Reading a Nanobody Interface Through Its Mutants

Target: YolD-like family protein from Priestia

Target sequence: MEQINFILIEALHTNKQVYLTYYKKGQCITEKGFIQFVDFLGNLFVFIDEVFELKNKMRLSELIDVHFT

Starting nanobody (the binder), numbered sequentially along the chain: QVQLVESGGGLVQAEGSLRLSCLVSGDILSTAAVGWYRQAPGKQREFVARINLEGKIAYADSVRGRFTISKDNSKKTLYLQMGSLQPEDTAVYYCRLKSSSDYWGQGTQVTVSS

Here is the predicted structure of the unmutated complex.
Amino acid sequence: MEQINFILIEALHTNKQVYLTYYKKGQCITEKGFIQFVDFLGNLFVFIDEVFELKNKMRLSELIDVHFT
Amino acid sequence: QVQLVESGGGLVQAEGSLRLSCLVSGDILSTAAVGWYRQAPGKQREFVARINLEGKIAYADSVRGRFTISKDNSKKTLYLQMGSLQPEDTAVYYCRLKSSSDYWGQGTQVTVSS
Repeated sequence: MEQINFILIEALHTNKQVYLTYYKKGQCITEKGFIQFVDFLGNLFVFIDEVFELKNKMRLSELIDVHFT
Repeated sequence: QVQLVESGGGLVQAEGSLRLSCLVSGDILSTAAVGWYRQAPGKQREFVARINLEGKIAYADSVRGRFTISKDNSKKTLYLQMGSLQPEDTAVYYCRLKSSSDYWGQGTQVTVSS
């Protein structure tokens, strides 16, 4: 979606925290984090989650929603 | 293959206590970030508590002061001690382990009656 892509790019450039909702292993999960990398052609993004402070590699196709906090 | 098995859920009266356990198959508990999440009917799964890779503990605001997370590496078990339970704590509780991969348990039901 165009809004999701816009927010991902803005979050990457500004290093502002976002809420991410994504689908994983049959469940929707919402987490706070920071976008570290986005590759639209490769269907990939990386975020650092607030909870564990770990890098998470995700497919863009798994991302349902993203909003600034 | 890593598996997480939660236990210790059940039905408890308001103001009661429960201890949840999460048994980790495999020798990765000591080197992973771990935590508990919960999901109430009709709601999204939410963070409850975690121990990060540095051993630092964090809690959701809604449970701080009432819940205590701990682990015992020799028993390969992650714990959640839940006290002063209220009906809004009713949920399926899941343990989560993050290392190079992201593992979830199947969950254990906690029901708090008034």

Every structure and every outcome below is computed, not measured: each effect comes from comparing how a structure prediction model scores the interface before and after the edit.

Mutant 1. Problem: Tell me what K98T, in the binder's CDR3, does to affinity for the target. The baseline is the starting nanobody.

Solution: Lowers it, by the model's prediction. The contacts cannot say why, because neither the baseline nor the mutant settles into a pose that can be trusted. Threonine is shorter than lysine and uncharged, but linking that to the loss would be a guess. The starting nanobody remains the baseline.

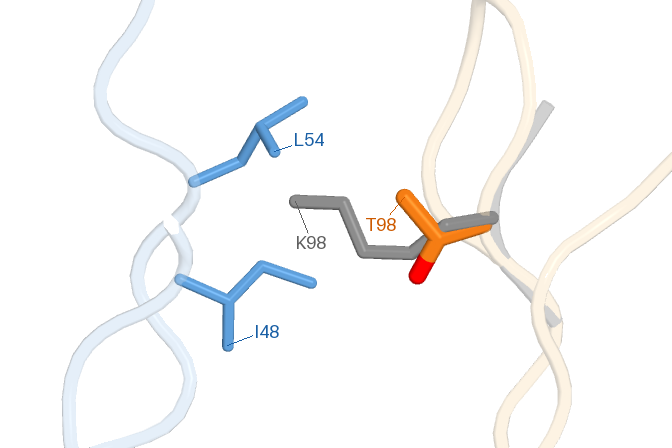
K98T with the old binder laid onto the new pose, near target residues Ile48 and Leu54; the old side chain is gray, the new one orange and the target blue. Only one of the repeated predictions is pictured each time, with dashes for its possible hydrogen bonds; only those that persist from model to model count as bonds in the text.

Mutant 2. Problem: I'm curious, and would appreciate your insight, about whether K98M/D102F, both in CDR3, leaves the target bound more firmly than the baseline does.

Solution: No, less firmly, the model predicts. Again there is no reliable pose before or after, so the contacts offer no explanation. The two edits arrive together, and the result does not show which one does the harm. The baseline is unchanged.

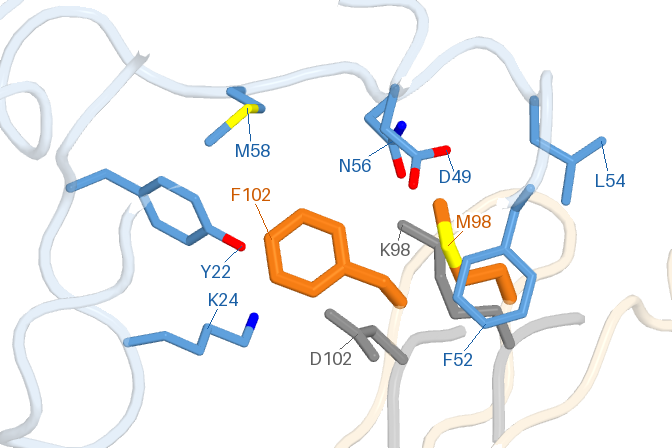
K98M/D102F, with target residues including Tyr22, Lys24, Phe52, Leu54 and Met58.

Mutant 3. Problem: Evaluate the effect of N52M/D102F, one edit in CDR2 and one in CDR3, on the affinity of the binder for the target.

Solution: Predicted affinity increases. The model now commits to a pose. In it, the binder's Met52 rests against Phe52 in a target loop, while the binder's Phe102 lies against Tyr22, Lys24, Asn56 and Met58 on the target's strands. A likely reason is that two nonpolar side chains replace polar ones where the target offers nonpolar surface. The pair shares the credit, since neither edit is tested alone here. Both carry forward into the new baseline.

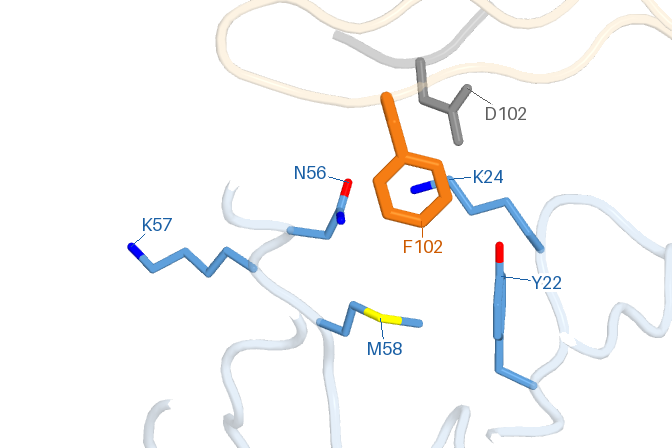
D102F, with target residues Tyr22, Lys24, Asn56, Lys57 and Met58.

Mutant 4. Problem: Is K98M, now made in the new baseline, likely to be harmful to binding?

Solution: Yes, likely harmful, and by a large margin. In the baseline, the binder's Lys98 packs against the target's Leu54, and its side chain hydrogen-bonds to the backbone of Lys55. The mutant has no dependable pose. Methionine can still offer nonpolar bulk but cannot make that hydrogen bond, which may be what costs it. The baseline stays.

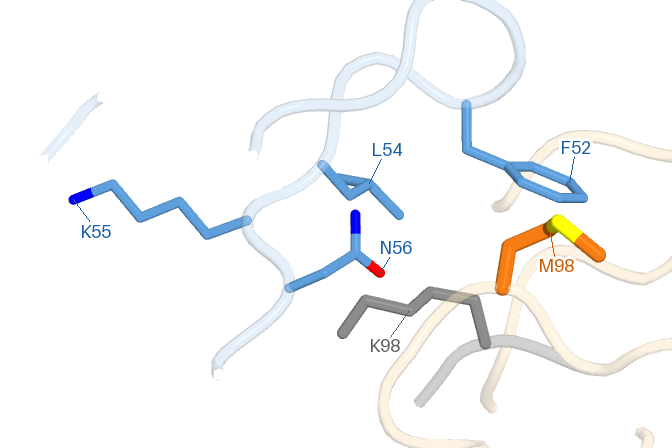
K98M laid onto the earlier design's pose, with target residues Phe52, Leu54, Lys55 and Asn56.

Mutant 5. Problem: What happens to binding of the target when the binder carries R96K/K98R, both in CDR3?

Solution: Binding probably deteriorates, and severely. In the baseline, the binder's Arg96 forms a salt bridge with the target's Glu31 and packs on Phe52, while Lys98 holds Leu54 and the Lys55 backbone. Confidence in the pose disappears with the double edit. Both replacements keep a positive charge, so charge alone is probably not enough at one or both positions. Which edit matters more stays open, and the baseline stands.

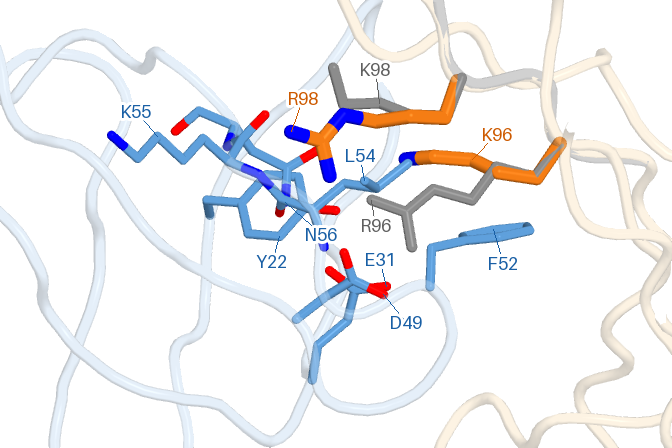
R96K/K98R laid onto the earlier design's pose, with target residues including Glu31, Phe52, Leu54 and Lys55.

Mutant 6. Problem: Tell me what K98R/F102Q, again both in CDR3, does to affinity for the target.

Solution: Lowers it, with a large predicted drop. Two sets of baseline contacts are at stake: those of Lys98 with Leu54 and Lys55, and those of Phe102 with Tyr22, Lys24, Asn56 and Met58. Neither can be confirmed in the mutant. Glutamine is polar and lacks an aromatic ring, so it is probably a poor stand-in for phenylalanine, though K98R may share the blame. The baseline is kept.

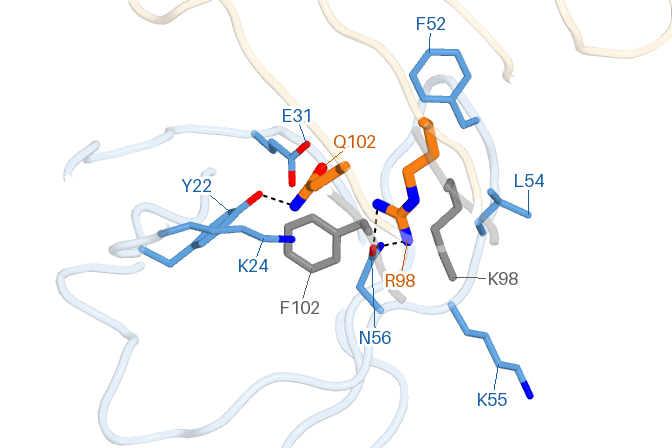
K98R/F102Q, with target residues including Tyr22, Lys24, Leu54, Lys55 and Asn56.

Mutant 7. Problem: I'm curious, and would appreciate your insight, about whether R50Y, in CDR2, leaves the target bound more firmly than the baseline does.

Solution: No, far less firmly, according to the model. The binder's Arg50 packs on Val51 and Phe52 in the target loop, and its side chain hydrogen-bonds to the backbone of Val51. With tyrosine there, no credible pose emerges. Tyrosine is aromatic but uncharged and differently shaped, and it probably cannot replace both of arginine's roles. The baseline does not change.

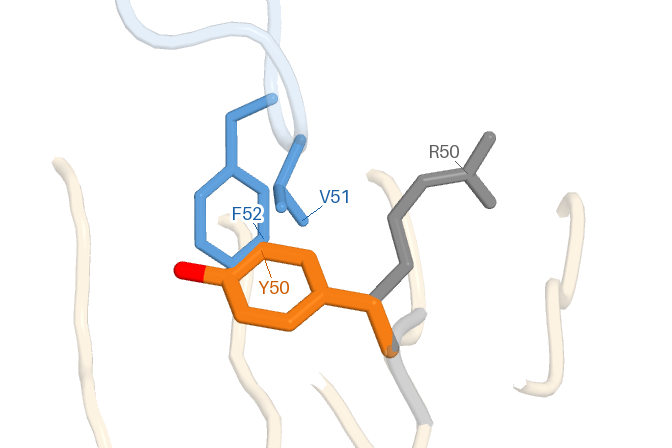
R50Y laid onto the earlier design's pose, with target residues Val51 and Phe52.

Mutant 8. Problem: Evaluate the effect of R50Y/M52I, both in CDR2, on the affinity of the binder for the target.

Solution: Predicted affinity decreases, again by a lot. Arg50's contacts with Val51 and Phe52 are put at risk along with Met52's packing on Phe52, and the model is unsure of the resulting pose. Since R50Y alone already gives a large predicted loss, it may account for this one. The effect of M52I cannot be separated out. The baseline remains.

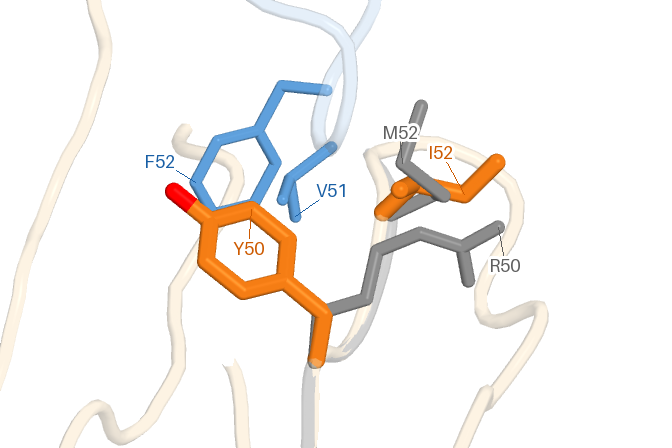
R50Y/M52I laid onto the earlier design's pose, with target residues Val51 and Phe52.

Mutant 9. Problem: Is S100D, in CDR3, likely to be harmful to binding?

Solution: Yes, likely harmful, and strongly so. The baseline's contacts do not explain this: the binder's Ser100 has no lasting contact with the target, yet the mutant loses the confident pose. The new negative charge may disturb the loop, but nothing here shows that. The baseline stays in place.

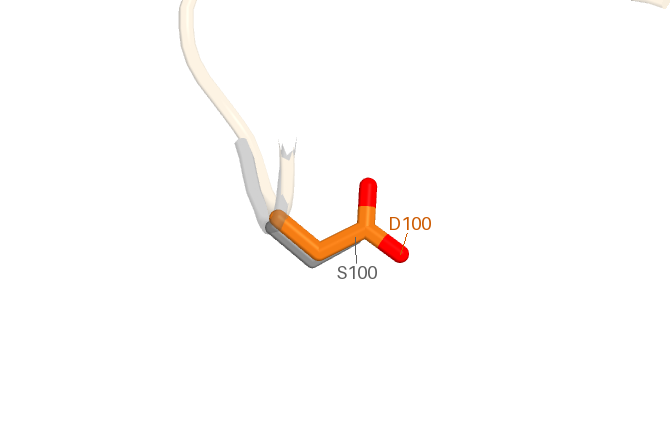
S100D laid onto the earlier design's pose, with no target residue close enough to be drawn.

Mutant 10. Problem: What happens to binding of the target when the binder carries R96Y/F102M, both in CDR3?

Solution: Binding probably deteriorates, by a wide margin. Arg96's salt bridge with Glu31 and Phe102's packing on the target's strands both belong to the baseline, and the mutant shows no pose firm enough to keep either. Tyrosine carries no positive charge to pair with Glu31, a likely part of the cost. Methionine is nonpolar but not aromatic, and its share is unknown. The baseline is retained.

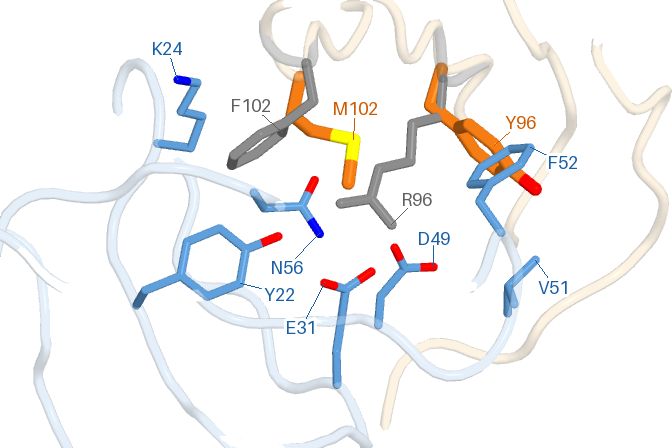
R96Y/F102M laid onto the earlier design's pose, with target residues including Tyr22, Lys24, Glu31, Phe52 and Asn56.

Mutant 11. Problem: Tell me what F102D, which restores the starting residue in CDR3, does to affinity for the target.

Solution: Lowers it, and the predicted fall is large. Phe102 packs on Tyr22, Lys24, Asn56 and Met58, and the model loses its grip on the pose once aspartate returns. Aspartate is small and charged, so it probably cannot cover the nonpolar surface. This single edit shows that, with Met52 present, Phe102 matters in its own right. The baseline keeps it.

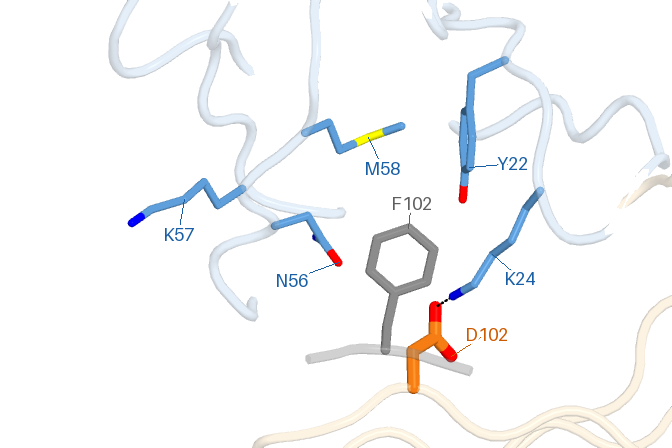
F102D, with target residues Tyr22, Lys24, Asn56, Lys57 and Met58.

Mutant 12. Problem: I'm curious, and would appreciate your insight, about whether I51L/R96K, in CDR2 and CDR3, leaves the target bound more firmly than the baseline does.

Solution: No, much less firmly, the model expects. The binder's Ile51 only grazes Phe52, whereas Arg96 both packs there and bridges to Glu31. The mutant's pose is too uncertain to read. The more heavily engaged Arg96 is the likelier source of the loss, although lysine preserves its charge and the pair is not separated. No edit is carried forward.

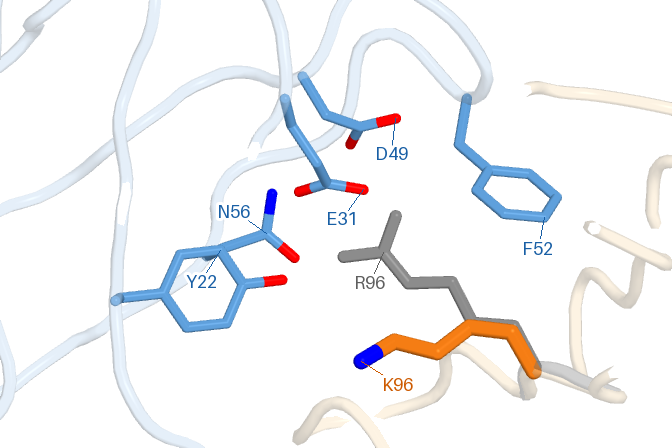
R96K laid onto the earlier design's pose, with target residues including Tyr22, Glu31, Phe52 and Asn56.

Mutant 13. Problem: Evaluate the effect of G35E/R96Q, in CDR1 and CDR3, on the affinity of the binder for the target.

Solution: Predicted affinity decreases sharply. The binder's Gly35 has only a marginal contact with Phe52, while Arg96 packs on that residue and pairs with Glu31. No pose of the mutant earns confidence. Glutamine is neutral and cannot form the salt bridge, which probably hurts, but the large, charged Glu35 may hurt too. The baseline holds.

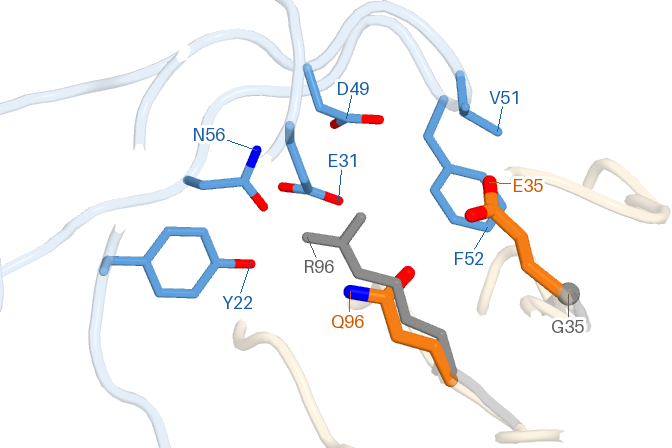
G35E/R96Q laid onto the earlier design's pose, with target residues including Glu31, Val51, Phe52 and Asn56.

Mutant 14. Problem: Is A33L/R96V, in CDR1 and CDR3, likely to be harmful to binding?

Solution: Yes, likely harmful. The binder's Ala33 and Arg96 both pack on Phe52 in the baseline, and Arg96 also pairs with Glu31. The model cannot place the mutant with assurance. Valine has no charge to offer Glu31, a probable cost; whether the bulkier Leu33 adds to it is unresolved. The baseline carries on unchanged.

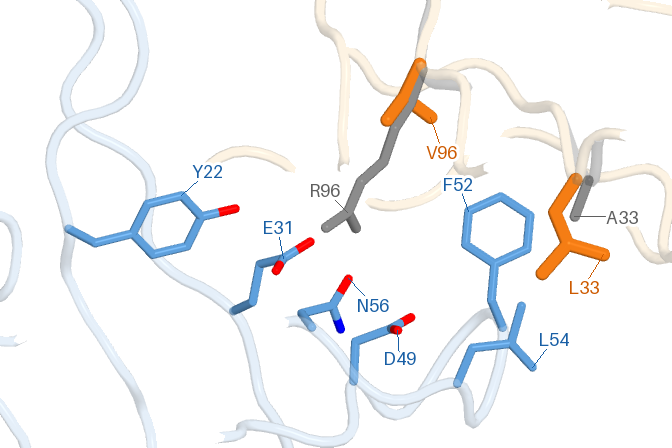
A33L/R96V laid onto the earlier design's pose, with target residues including Glu31, Phe52, Leu54 and Asn56.

Mutant 15. Problem: What happens to binding of the target when the binder carries K98R alone?

Solution: Binding probably deteriorates, and heavily. Lys98's packing on Leu54 and its hydrogen bond to the Lys55 backbone are no longer supported by a confident pose. Arginine keeps the charge but is bulkier, so the site probably depends on lysine's size and shape as well. Here K98R is isolated, and it is damaging by itself. The baseline retains Lys98.

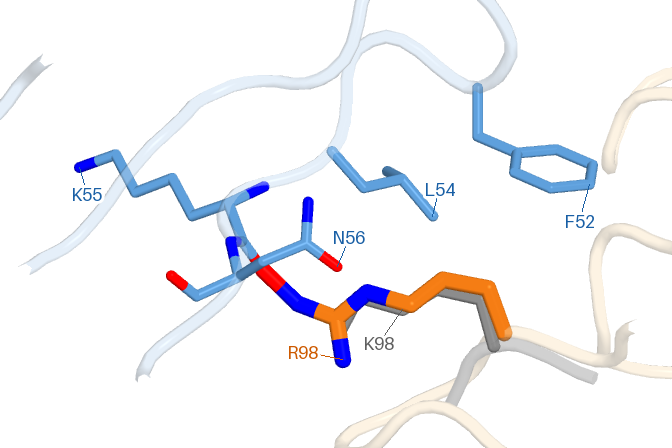
K98R, with target residues Phe52, Leu54, Lys55 and Asn56.

Mutant 16. Problem: Tell me what F102Y/Y103F, neighbors in CDR3, does to affinity for the target.

Solution: Lowers it, by a large predicted amount. Phe102 has its packing on Tyr22, Lys24, Asn56 and Met58 to lose, while the binder's Tyr103 has no stable target contact. The mutant's pose is unreliable. Tyrosine keeps the ring but adds a polar hydroxyl, which may suit this patch poorly; Y103F could also contribute. The baseline is still the one to beat.

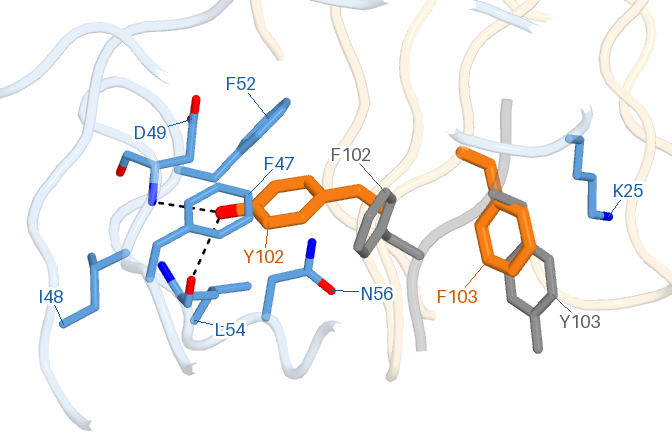
F102Y/Y103F, with target residues including Lys25, Phe47, Phe52, Leu54 and Asn56.

Mutant 17. Problem: I'm curious, and would appreciate your insight, about whether A33P/Y103W, in CDR1 and CDR3, leaves the target bound more firmly than the baseline does.

Solution: No, far less firmly, by prediction. Ala33 packs on Phe52, whereas Tyr103 touches nothing consistently. The mutant yields no convincing pose. Proline is rigid and may disturb the backbone around position 33, but the much larger Trp103 could equally be at fault. The baseline is left as it was.

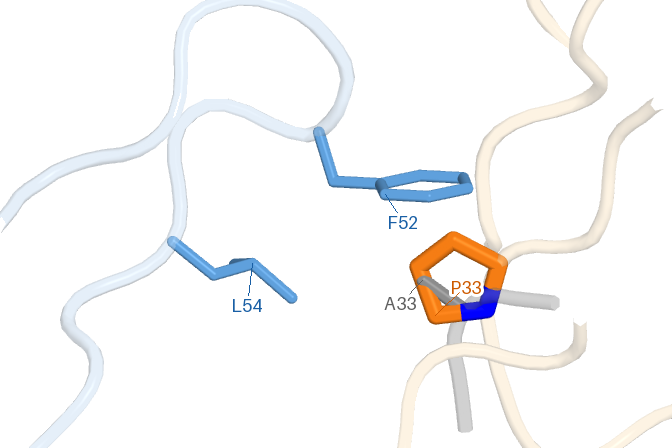
A33P, with target residues Phe52 and Leu54.

Mutant 18. Problem: Evaluate the effect of A32S/S101D, in CDR1 and CDR3, on the affinity of the binder for the target.

Solution: Predicted affinity increases, by a large margin. The binder's Asp101 forms a salt bridge with the target's Lys24, where Ser101 had no steady contact. The backbone of Phe102 also gains a hydrogen bond to Lys24. Opposite charges meeting is the likely reason. Residue 32 has no steady contact before or after, though its edit was not tested separately. Both edits join the baseline.

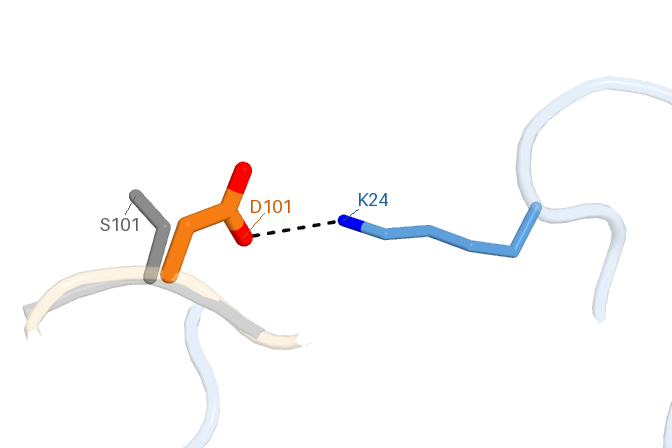
S101D, with target residue Lys24.

Mutant 19. Problem: Is I51E, in CDR2, likely to be harmful to binding?

Solution: No, likely beneficial. Ile51 made only a faint contact with Phe52, and Glu51 makes no steady contact at all, so the contacts do not explain the predicted gain. What they do suggest is that little was given up. I51E enters the baseline.

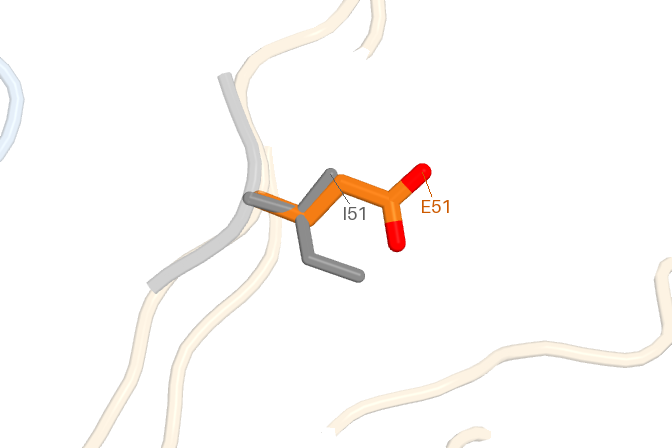
I51E, with no target residue close enough to be drawn.

The overall best is this last baseline, carrying A32S/I51E/N52M/S101D/D102F. It is predicted to bind far better than the starting nanobody, with a confident pose.

Final design: QVQLVESGGGLVQAEGSLRLSCLVSGDILSTSAVGWYRQAPGKQREFVAREMLEGKIAYADSVRGRFTISKDNSKKTLYLQMGSLQPEDTAVYYCRLKSSDFYWGQGTQVTVSS

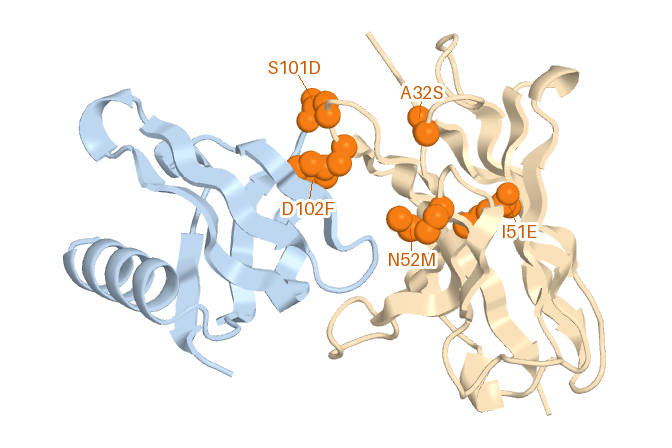
The whole final complex, with the target in pale blue, the binder in pale orange and the side chains that differ from the start as orange spheres.

What this target wants from a binder, as far as the predictions go, is a nonpolar core edged with well-placed charges. They favor phenylalanine at 102, against Tyr22, Lys24, Asn56 and Met58: aspartate alone fails there, and glutamine, methionine and tyrosine fail in company. They favor lysine at 98, since methionine and even arginine fail alone. They favor arginine at 50, where tyrosine fails. Arginine at 96, facing Glu31 and Phe52, is also favored, but every replacement came with a second edit, so that lesson is less certain.

Around Phe52, methionine at 52 and a small alanine at 33 look suitable, though neither is isolated. Aspartate at 101 suits Lys24, while the same residue at 100 is predicted to be damaging, so a negative charge needs the right position. Glutamate is favored at 51 for reasons the contacts leave open. Framework residues Tyr37, Arg45, Phe47, Trp104 and Gly105 also touch the target in the final model; none was varied, so keeping them is the cautious choice.

The predictions advise against putting polar or charged side chains in place of Phe102, and against assuming that a matching charge is enough to replace Lys98.